# Antibody swaps against a Leifsonia head-tail adaptor protein

A tyrosine on a proline-rich loop was the landmark of this site on the head-tail adaptor protein from an unclassified Leifsonia. Beside the loop lay strands carrying both leucines and aspartates. All structures and binding effects described here came from computation, not experiment.

Target sequence, possibly a single domain: MDATWLRSPEEPTWDRGGQTVYRVRLWARPPEPYTGWNLDDWEVTATAVTEVIAWAEQEAARLRGGRCEVFVQATDHGTLRDGTLAEQVHHIRVYGEPADTAATETVLTFRTE

Starting antibody Fv: VH: EVQLVESGGGLVQPGGSLRLSCAASGLTFDLYNMRWVRQAPGKGLEWVSLIDYEGDTYYADSVKGRFIISRHNSKNILYLQMNSLRAEDTAVYFCARVGNYFTFNVWGQGTAVTVSA VL: DIQLTQSPSFLSASVGDRVTITCRASQGIDDDLAWYQQKPGRAPKLLIYAADNLQSGVPSRFSGSGSGTVFTLTISSLQPEDFATYYCQQDYKGPVTFGQGTKLEIK

Structure prediction before any mutation:
């Protein structure tokens, strides 16, 4: 992690709106003999990402081997090849990992019983 | 909103084949585990098959070797190819999405299959 | 395979009655038990998940309880639309299994 102190920060143009849209993915480990993790998606609107992360971790803790990912939903507009304006929705991961990476590590640990 | 719509049911003779389809809307289909469940007339629910998001497939013993589950992720369609059909395969067939508690939280309306001479 | 046995298989009751349906598992399944309602000619509808959690959009007169091997579904005051068949379901260990069903009819 690299952090840079701003001695004289410029006055930014910031959104003053209170609410941001997040996508939360909740993953649960399947029962034996299955191997594919199960997914549920949530749309969460909140003023702070820390509230969303706390909620996501709480919900994941209720699931078998639960994992979560939190994404900020951002919208921009692009110009298509024919010149028309198109809305694009992006999901930027700000917390967590996909279950398939964690499931591999979890399965190996579970097998050493 | 997530919606599942089955089609392809009908009347077929023993030994025949049918392919059921389940069209999904309102979801990112390729990340979800999907199942087929059937219900014989006047009977309870019986799990038939599961396909996970990685493409691994699982079957009830009563249909192994005869039924093939598959998915076409870009079209959001789940399939059940039913071969060597028997009278005991007569049922309404539902597709369902598997939720985090491994419950069937979204169901289609069902499509009826009748296997009769 | 884990077997689920519901009792009673058939129940007759009046509007306004309190009804309890029991599901017994052949081995411990923690709280991995769901309840479904099914009306004739329709798909099942999820009511309760993880033994005691009410699915969104389900009336609060429905509740679930239990853990381990014995689970109950309770309807605190029957309404006309509650006459249906009820199923329990587990997926604690594959393959997924359902109870045989409890048909609830108007008295």
């Amino acid at each position: 992690m690299d952090a840079t102190w701003l001695r004289s920060p410029e006055e930014p143009t910031w959104d003053r709106g209170g609410q941001t849209v997040y996508r939360v993915r909740l993953w649960a480990r399947p029962p034996e003999p299955y191997t594919g993790w199960n997914l549920d998606d949530w749309e969460v609107t909140a003023t702070a990402v820390t509230e969303v992360i706390a909620w996501a971790e709480q919900e994941a803790a209720r699931l078998r081997g639960g994992r979560c990912e939190v994404f900020v939903q951002a919208t921009d507009h692009g110009t298509l090849r024919d010149g028309t304006l198109a809305e694009q929705v992006h999901h930027i991961r700000v917390y967590g990992e996909p279950a398939d990476t964690a499931a591999t590590e979890t399965v190996l640990t579970f097998r050493t019983e | 909103e997530v919606q599942l719509v089955e089609s392809g049911g009908g009347l077929v003779q023993p030994g025949g084949s049918l392919r059921l389809s389940c069209a999904a809307s309102g979801l990112t289909f390729d990340l979800y585990n999907m199942r087929w469940v059937r219900q014989a007339p006047g009977k309870g629910l019986e799990w038939v098959s599961l396909i996970d998001y990685e493409g691994d497939t699982y079957y009830a013993d009563s249909v192994k070797g005869r039924f093939i589950i598959s998915r076409h992720n870009s079209k959001n369609i789940l399939y059940l190819q039913m071969n060597s059909l028997r009278a005991e395969d007569t049922a309404v067939y539902f597709c369902a999405r598997v939720g985090n508690y491994f419950t069937f939280n979204v169901w289609g309306q069902g499509t009826a299959v009748t296997v009769s001479a | 395979d884990i077997q689920l046995t519901q009792s009673p298989s058939f129940l007759s009751a009046s509007v306004g009655d309190r009804v309890t349906i029991t599901c017994r598992a052949s081995q411990g399944i923690d709280d991995d038990l769901a309840w479904y309602q099914q009306k004739p000619g329709r798909a099942p509808k999820l009511l309760i998940y993880a033994a005691d959690n009410l699915q969104s959009g389900v009336p609060s007169r429905f509740s679930g309880s239990g853990s381990g091997t014995v689970f109950t579904l309770t309807i605190s005051s029957l309404q006309p639309e509650d006459f249906a068949t009820y199923y329990c379901q587990q997926d604690y260990k594959g393959p997924v299994t359902f109870g045989q069903g409890t048909k609830l009819e108007i008295k």

Numbering ran sequentially along each chain, not by an antibody scheme. Each mutant was built from, and compared with, the incumbent, meaning the best design up to that point.

## 1. Heavy 105 and light 96

The first mutant swapped N to G at heavy position 105 and V to L at light position 96. It was predicted to bind about as well as the start, which remained the incumbent.

Heavy N105 had only grazed target D40, and glycine made no steady contact. The longer light L96 settled against target Y34, which valine had hardly reached. Hydrogen bonds from heavy N33 and N100 were lost while heavy Y101 gained one, so the changes may have cancelled.

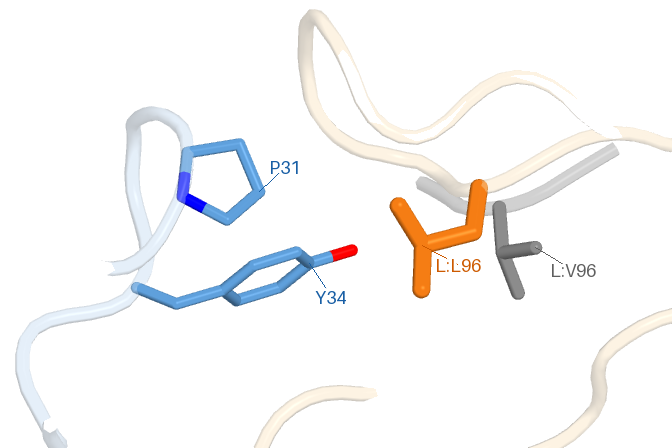
V to L at light 96 near target P31 and Y34, with the old side chain gray, the new one orange and target residues blue. Each close-up shows one of several predicted models, with close polar atoms joined by dashes; a bond that most other predictions lack is treated as absent in the text.

## 2. Light 94

G to L at light position 94 drew a prediction of worse binding, and was dropped.

This CDR-L3 glycine had shared a backbone-to-backbone hydrogen bond with target E32. The mutant could not be placed reliably, so its contacts were unknown. A bulky side chain plausibly obstructed that close approach.

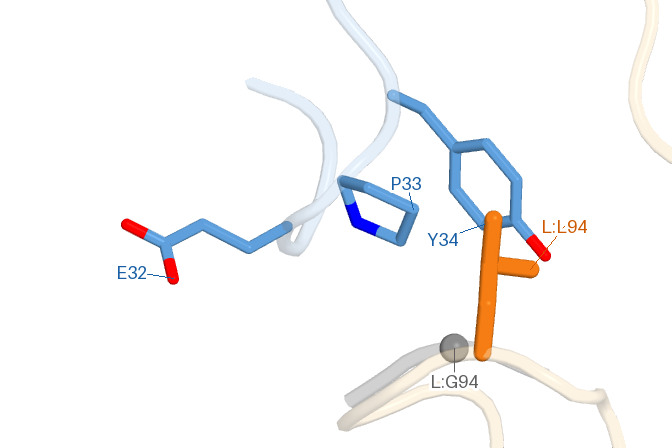
G to L at light 94, overlaid on the earlier design's pose, with target E32, P33 and Y34.

## 3. Light 32

D to P at light position 32 brought no change in predicted binding, and the incumbent stayed.

The CDR-L1 aspartate had formed a salt bridge with target R64, whereas proline made no lasting contact. The bridge apparently contributed little, as is common when water competes for both charges.

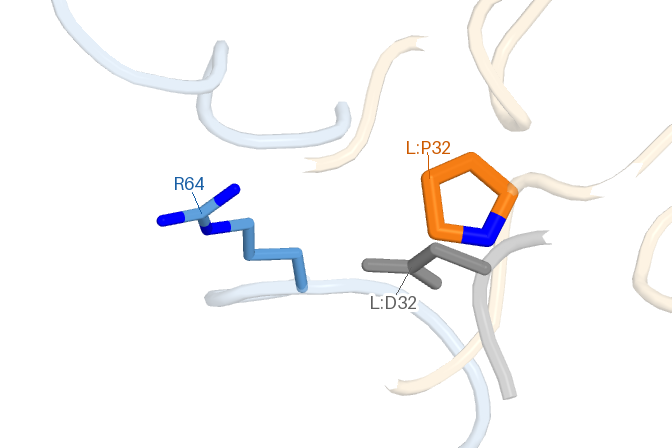
D to P at light 32, with target R64.

## 4. Light 94

Benchmarked against the incumbent, G to S at light position 94 ranked about equally for predicted binding and was not kept.

The backbone bond to target E32 gave way to contact with target P33 and Y34, including a hydrogen bond to Y34. Serine seemed small enough to fit where leucine had not.

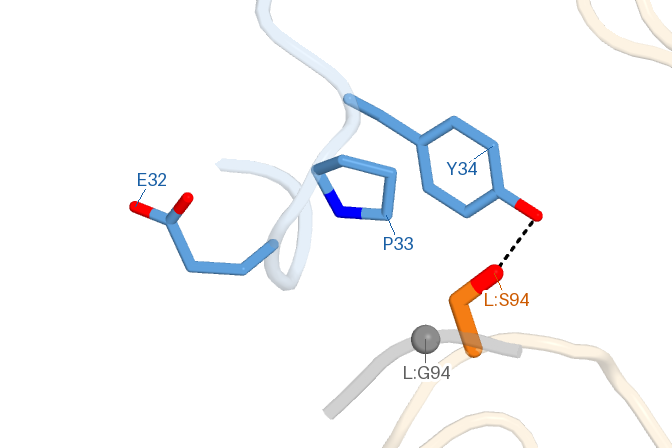
G to S at light 94, with target E32, P33 and Y34.

## 5. Heavy 58 and 100

With Y to N at heavy position 58 and N to D at heavy position 100, the modelled interaction was greatly weakened. Both swaps were discarded.

Heavy Y58 had leaned on target Y34. Heavy N100, in CDR-H3, had nestled among target L26, L39, D40 and L63, hydrogen-bonding to the backbone of L26 and D40. No dependable pose emerged for the mutant. Aspartate lacks the amide donor and would put a negative charge beside target D40, but losing the aromatic ring may also have mattered.

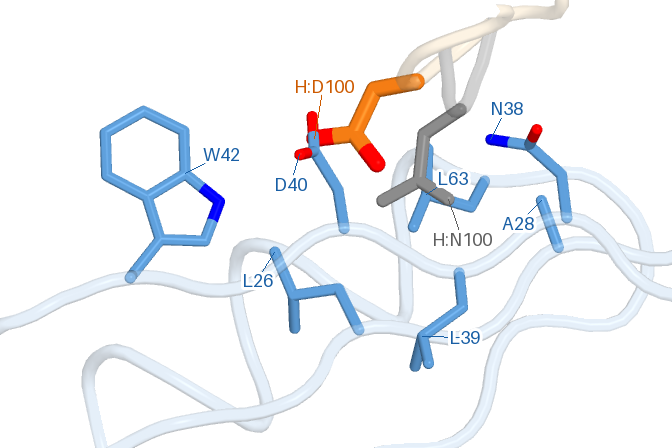
N to D at heavy 100, with target L26, A28, N38, L39, D40, W42 and L63.

## 6. Heavy 31 and 100

This mutant combined L to I at heavy position 31 with N to V at heavy position 100. Predicted binding improved, and it became the incumbent.

In CDR-H1, leucine had touched only target L39, while isoleucine also reached R25 and D41. Heavy V100 gave up the amide's hydrogen bonds but kept its backbone bond to target D40 and added contact with A28. Heavy Y32 and Y53 also gained contacts. Closer packing around the target strands was a plausible cause, though this comparison could not separate the swaps.

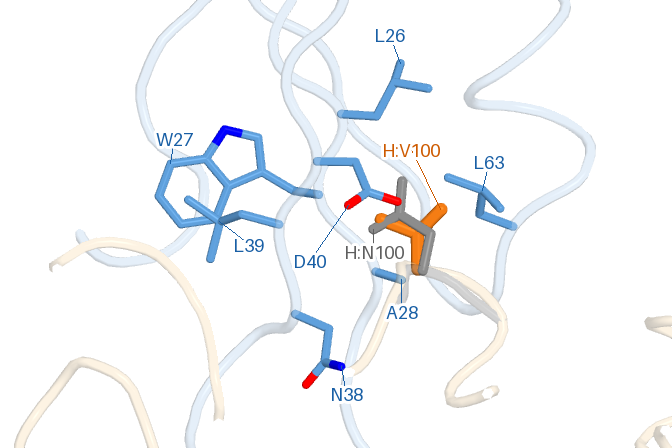
N to V at heavy 100, with target L26, W27, A28, N38, L39, D40 and L63.

## 7. Heavy 33 and light 94

N to P at heavy position 33, together with G to R at light position 94, was computed to bind far worse. Neither was retained.

Heavy N33 had hydrogen-bonded to target N38 and the W37 backbone, and light G94 to the E32 backbone. The new pose was too uncertain to read. Proline cannot donate hydrogen bonds, and arginine was another large residue at light 94, so either could have been responsible.

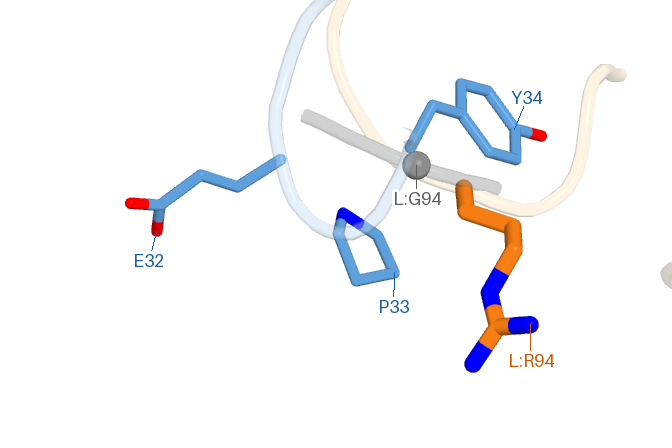
G to R at light 94, with target E32, P33 and Y34.

## 8. Heavy 33 and 97

The call on N to H at heavy position 33 plus R to G at heavy position 97 was a far worse predicted binder. The incumbent stood.

Histidine still bonded to the target W37 backbone and also reached that of G36, while contacting N38. Heavy R97 had merely brushed target D40, but with glycine there, heavy Y32 lost its hold on target D40 and D41. The arginine may have supported neighboring loops, although the contacts did not explain so large a drop.

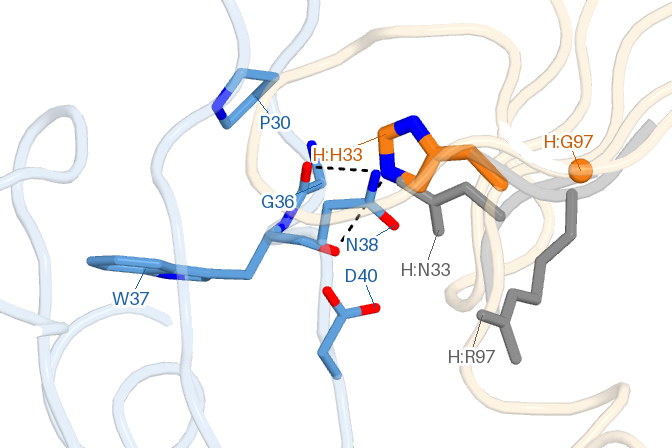
N to H at heavy 33 and R to G at heavy 97, with target P30, G36, W37, N38 and D40.

## 9. Heavy 52

D to F at heavy position 52 gave a better predicted binder and was carried forward.

The CDR-H2 aspartate had rested against target G36. Phenylalanine instead lay against target P30 and Y34, and heavy F102 also gained contact with Y34. Proline and tyrosine rings offer broad nonpolar surfaces, which probably suited an aromatic ring better than a carboxylate.

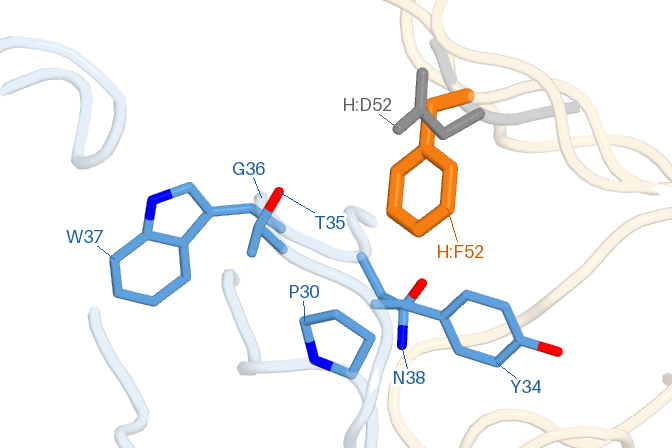
D to F at heavy 52, with target P30, Y34, T35, G36, W37 and N38.

## 10. Heavy 31 and 101

Set against the incumbent, I to M at heavy position 31 with Y to F at heavy position 101 ranked lower for predicted binding and was rejected.

Methionine kept target L39 but traded R25 and D41 for W27, and heavy Y32 lost contact with target D40. Heavy F101 met target L63 just as tyrosine had. The visible changes pointed toward heavy 31, without clearing the other swap.

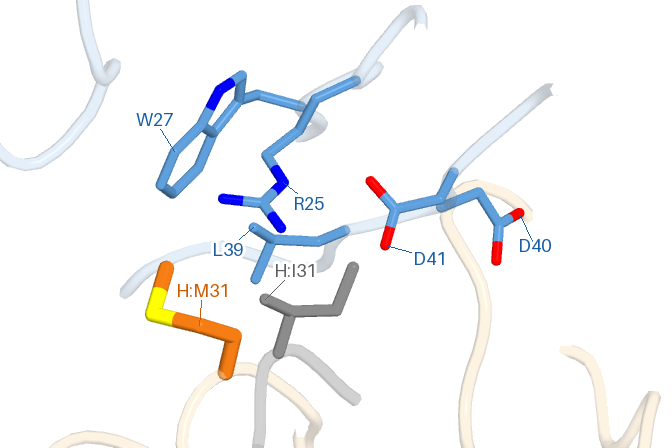
I to M at heavy 31, with target R25, W27, L39, D40 and D41.

## 11. Light 49

With Y to R at light position 49, the predicted interaction was essentially preserved, and the incumbent was unchanged.

This framework tyrosine had only skimmed target R62, and arginine found no stable partner. Light N53 also lost its hydrogen bond to R62, suggesting that this edge of the site mattered little.

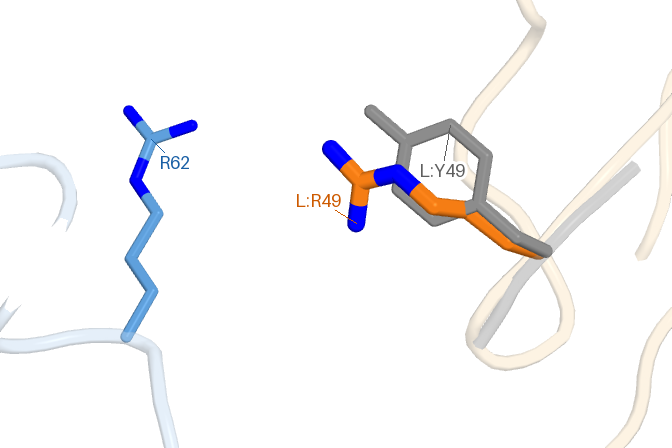
Y to R at light 49, with target R62.

## 12. Heavy 32 and 53

After Y to N at heavy position 32 and Y to D at heavy position 53, predicted binding held. The swaps were not adopted.

Heavy Y32's bonds to target D40 and D41 vanished, as did heavy I31's packing. Heavy Y53 had touched target W37 and L39 and bonded to D100, whereas aspartate set a like charge near D100. However, heavy R97 now formed a salt bridge with target D40 and a hydrogen bond to the L39 backbone, perhaps offsetting the losses.

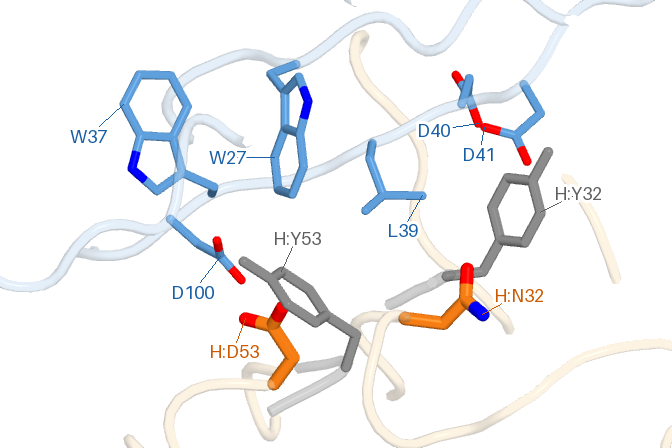
Y to D at heavy 53 and Y to N at heavy 32, with target W27, W37, L39, D40, D41 and D100.

## 13. Heavy 31

I to E at heavy position 31 was predicted to bind worse and was set aside.

Glutamate kept contact with target L39 and replaced isoleucine's packing against R25 with a salt bridge, but it also sat near the negative D41. Heavy Y32 again lost target D40. Repulsion and the cost of shedding water may have outweighed the bridge.

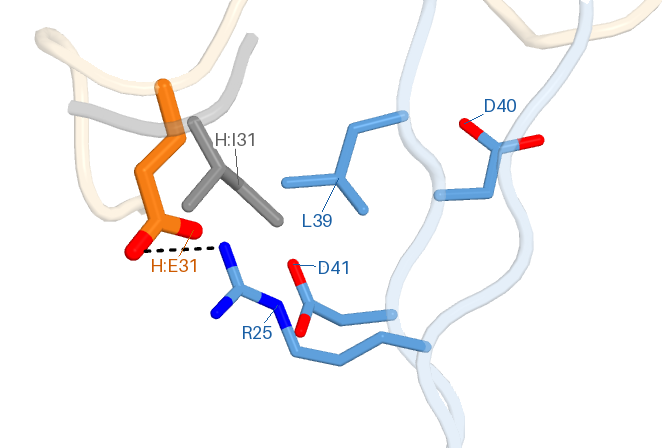
I to E at heavy 31, with target R25, L39, D40 and D41.

## 14. Heavy 31

For I to L at heavy position 31, the computed verdict was worse binding, so isoleucine stayed.

The restored leucine made only glancing contact with target R25 and L39, and heavy Y32 lost target D40. Because the two residues are isomers, shape was the likely difference: isoleucine's branch near the backbone seemed to fit better. This also suggested that it had contributed to mutant 6.

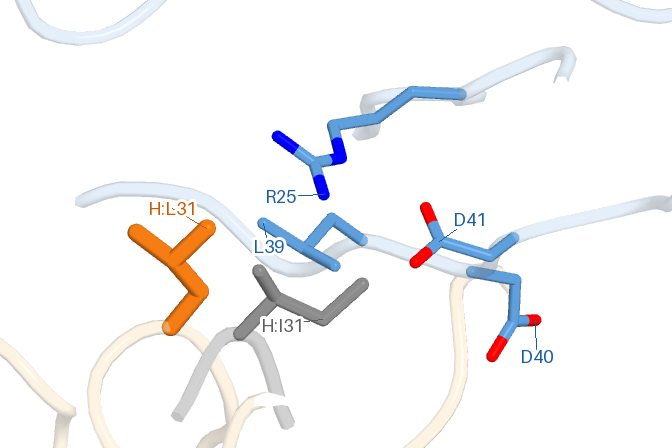
I to L at heavy 31, with target R25, L39, D40 and D41.

## 15. Heavy 32 and 100

Y to S at heavy position 32 with V to N at heavy position 100 produced a better predicted binder, which replaced the incumbent.

Serine gave up tyrosine's contacts with target D40 and D41, and heavy I31 kept only L39. As in mutant 12, heavy R97 engaged target D40 and the L39 backbone, suggesting that a smaller residue at heavy 32 made room for it. Heavy N100 retained most of valine's packing and added hydrogen bonds to target N38 and the backbone of L26 and L39. Neither swap was tested alone.

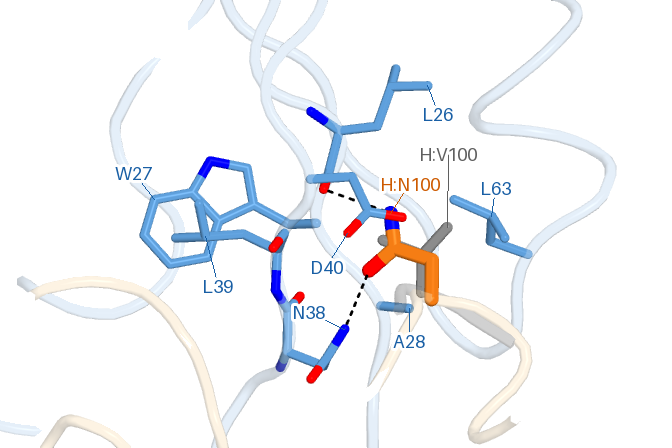
V to N at heavy 100, with target L26, W27, A28, N38, L39, D40 and L63.

## The resulting design

Mutant 15 was the best overall, with far better predicted binding than the start and a moderately confident interface. It differed from the start only at heavy I31, S32 and F52.

Final sequence: VH: EVQLVESGGGLVQPGGSLRLSCAASGLTFDISNMRWVRQAPGKGLEWVSLIFYEGDTYYADSVKGRFIISRHNSKNILYLQMNSLRAEDTAVYFCARVGNYFTFNVWGQGTAVTVSA VL: DIQLTQSPSFLSASVGDRVTITCRASQGIDDDLAWYQQKPGRAPKLLIYAADNLQSGVPSRFSGSGSGTVFTLTISSLQPEDFATYYCQQDYKGPVTFGQGTKLEIK

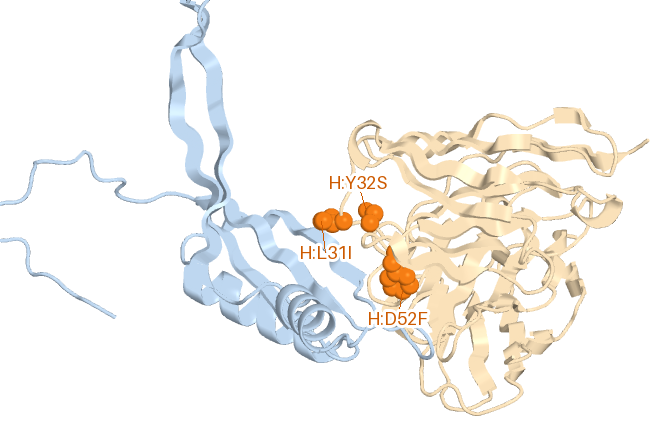
The whole final complex, with the target pale blue, the binder pale orange and side chains that differ from the start as orange spheres.

## What the target wanted

The predictions favored an interface carried mainly by the heavy chain. Against target P30 and Y34, they preferred aromatic F52, with heavy Y58 and F102 flanking the same loop. Beside target L39, isoleucine was the best residue tried at heavy 31.

Around target N38 to D40, they favored heavy N33, a compact neutral residue at heavy 100, and heavy R97 as a partner for D40. The best combination paired asparagine at heavy 100 with serine at heavy 32. Light 94 suited glycine or serine, while the light-chain contacts to target R62 and R64 appeared dispensable.

The predictions argued against bulk at light 94 and against glutamate or leucine at heavy 31. Methionine at heavy 31, aspartate at heavy 100, and replacing heavy N33, Y58 or R97 also looked risky, although each was tested only alongside another swap.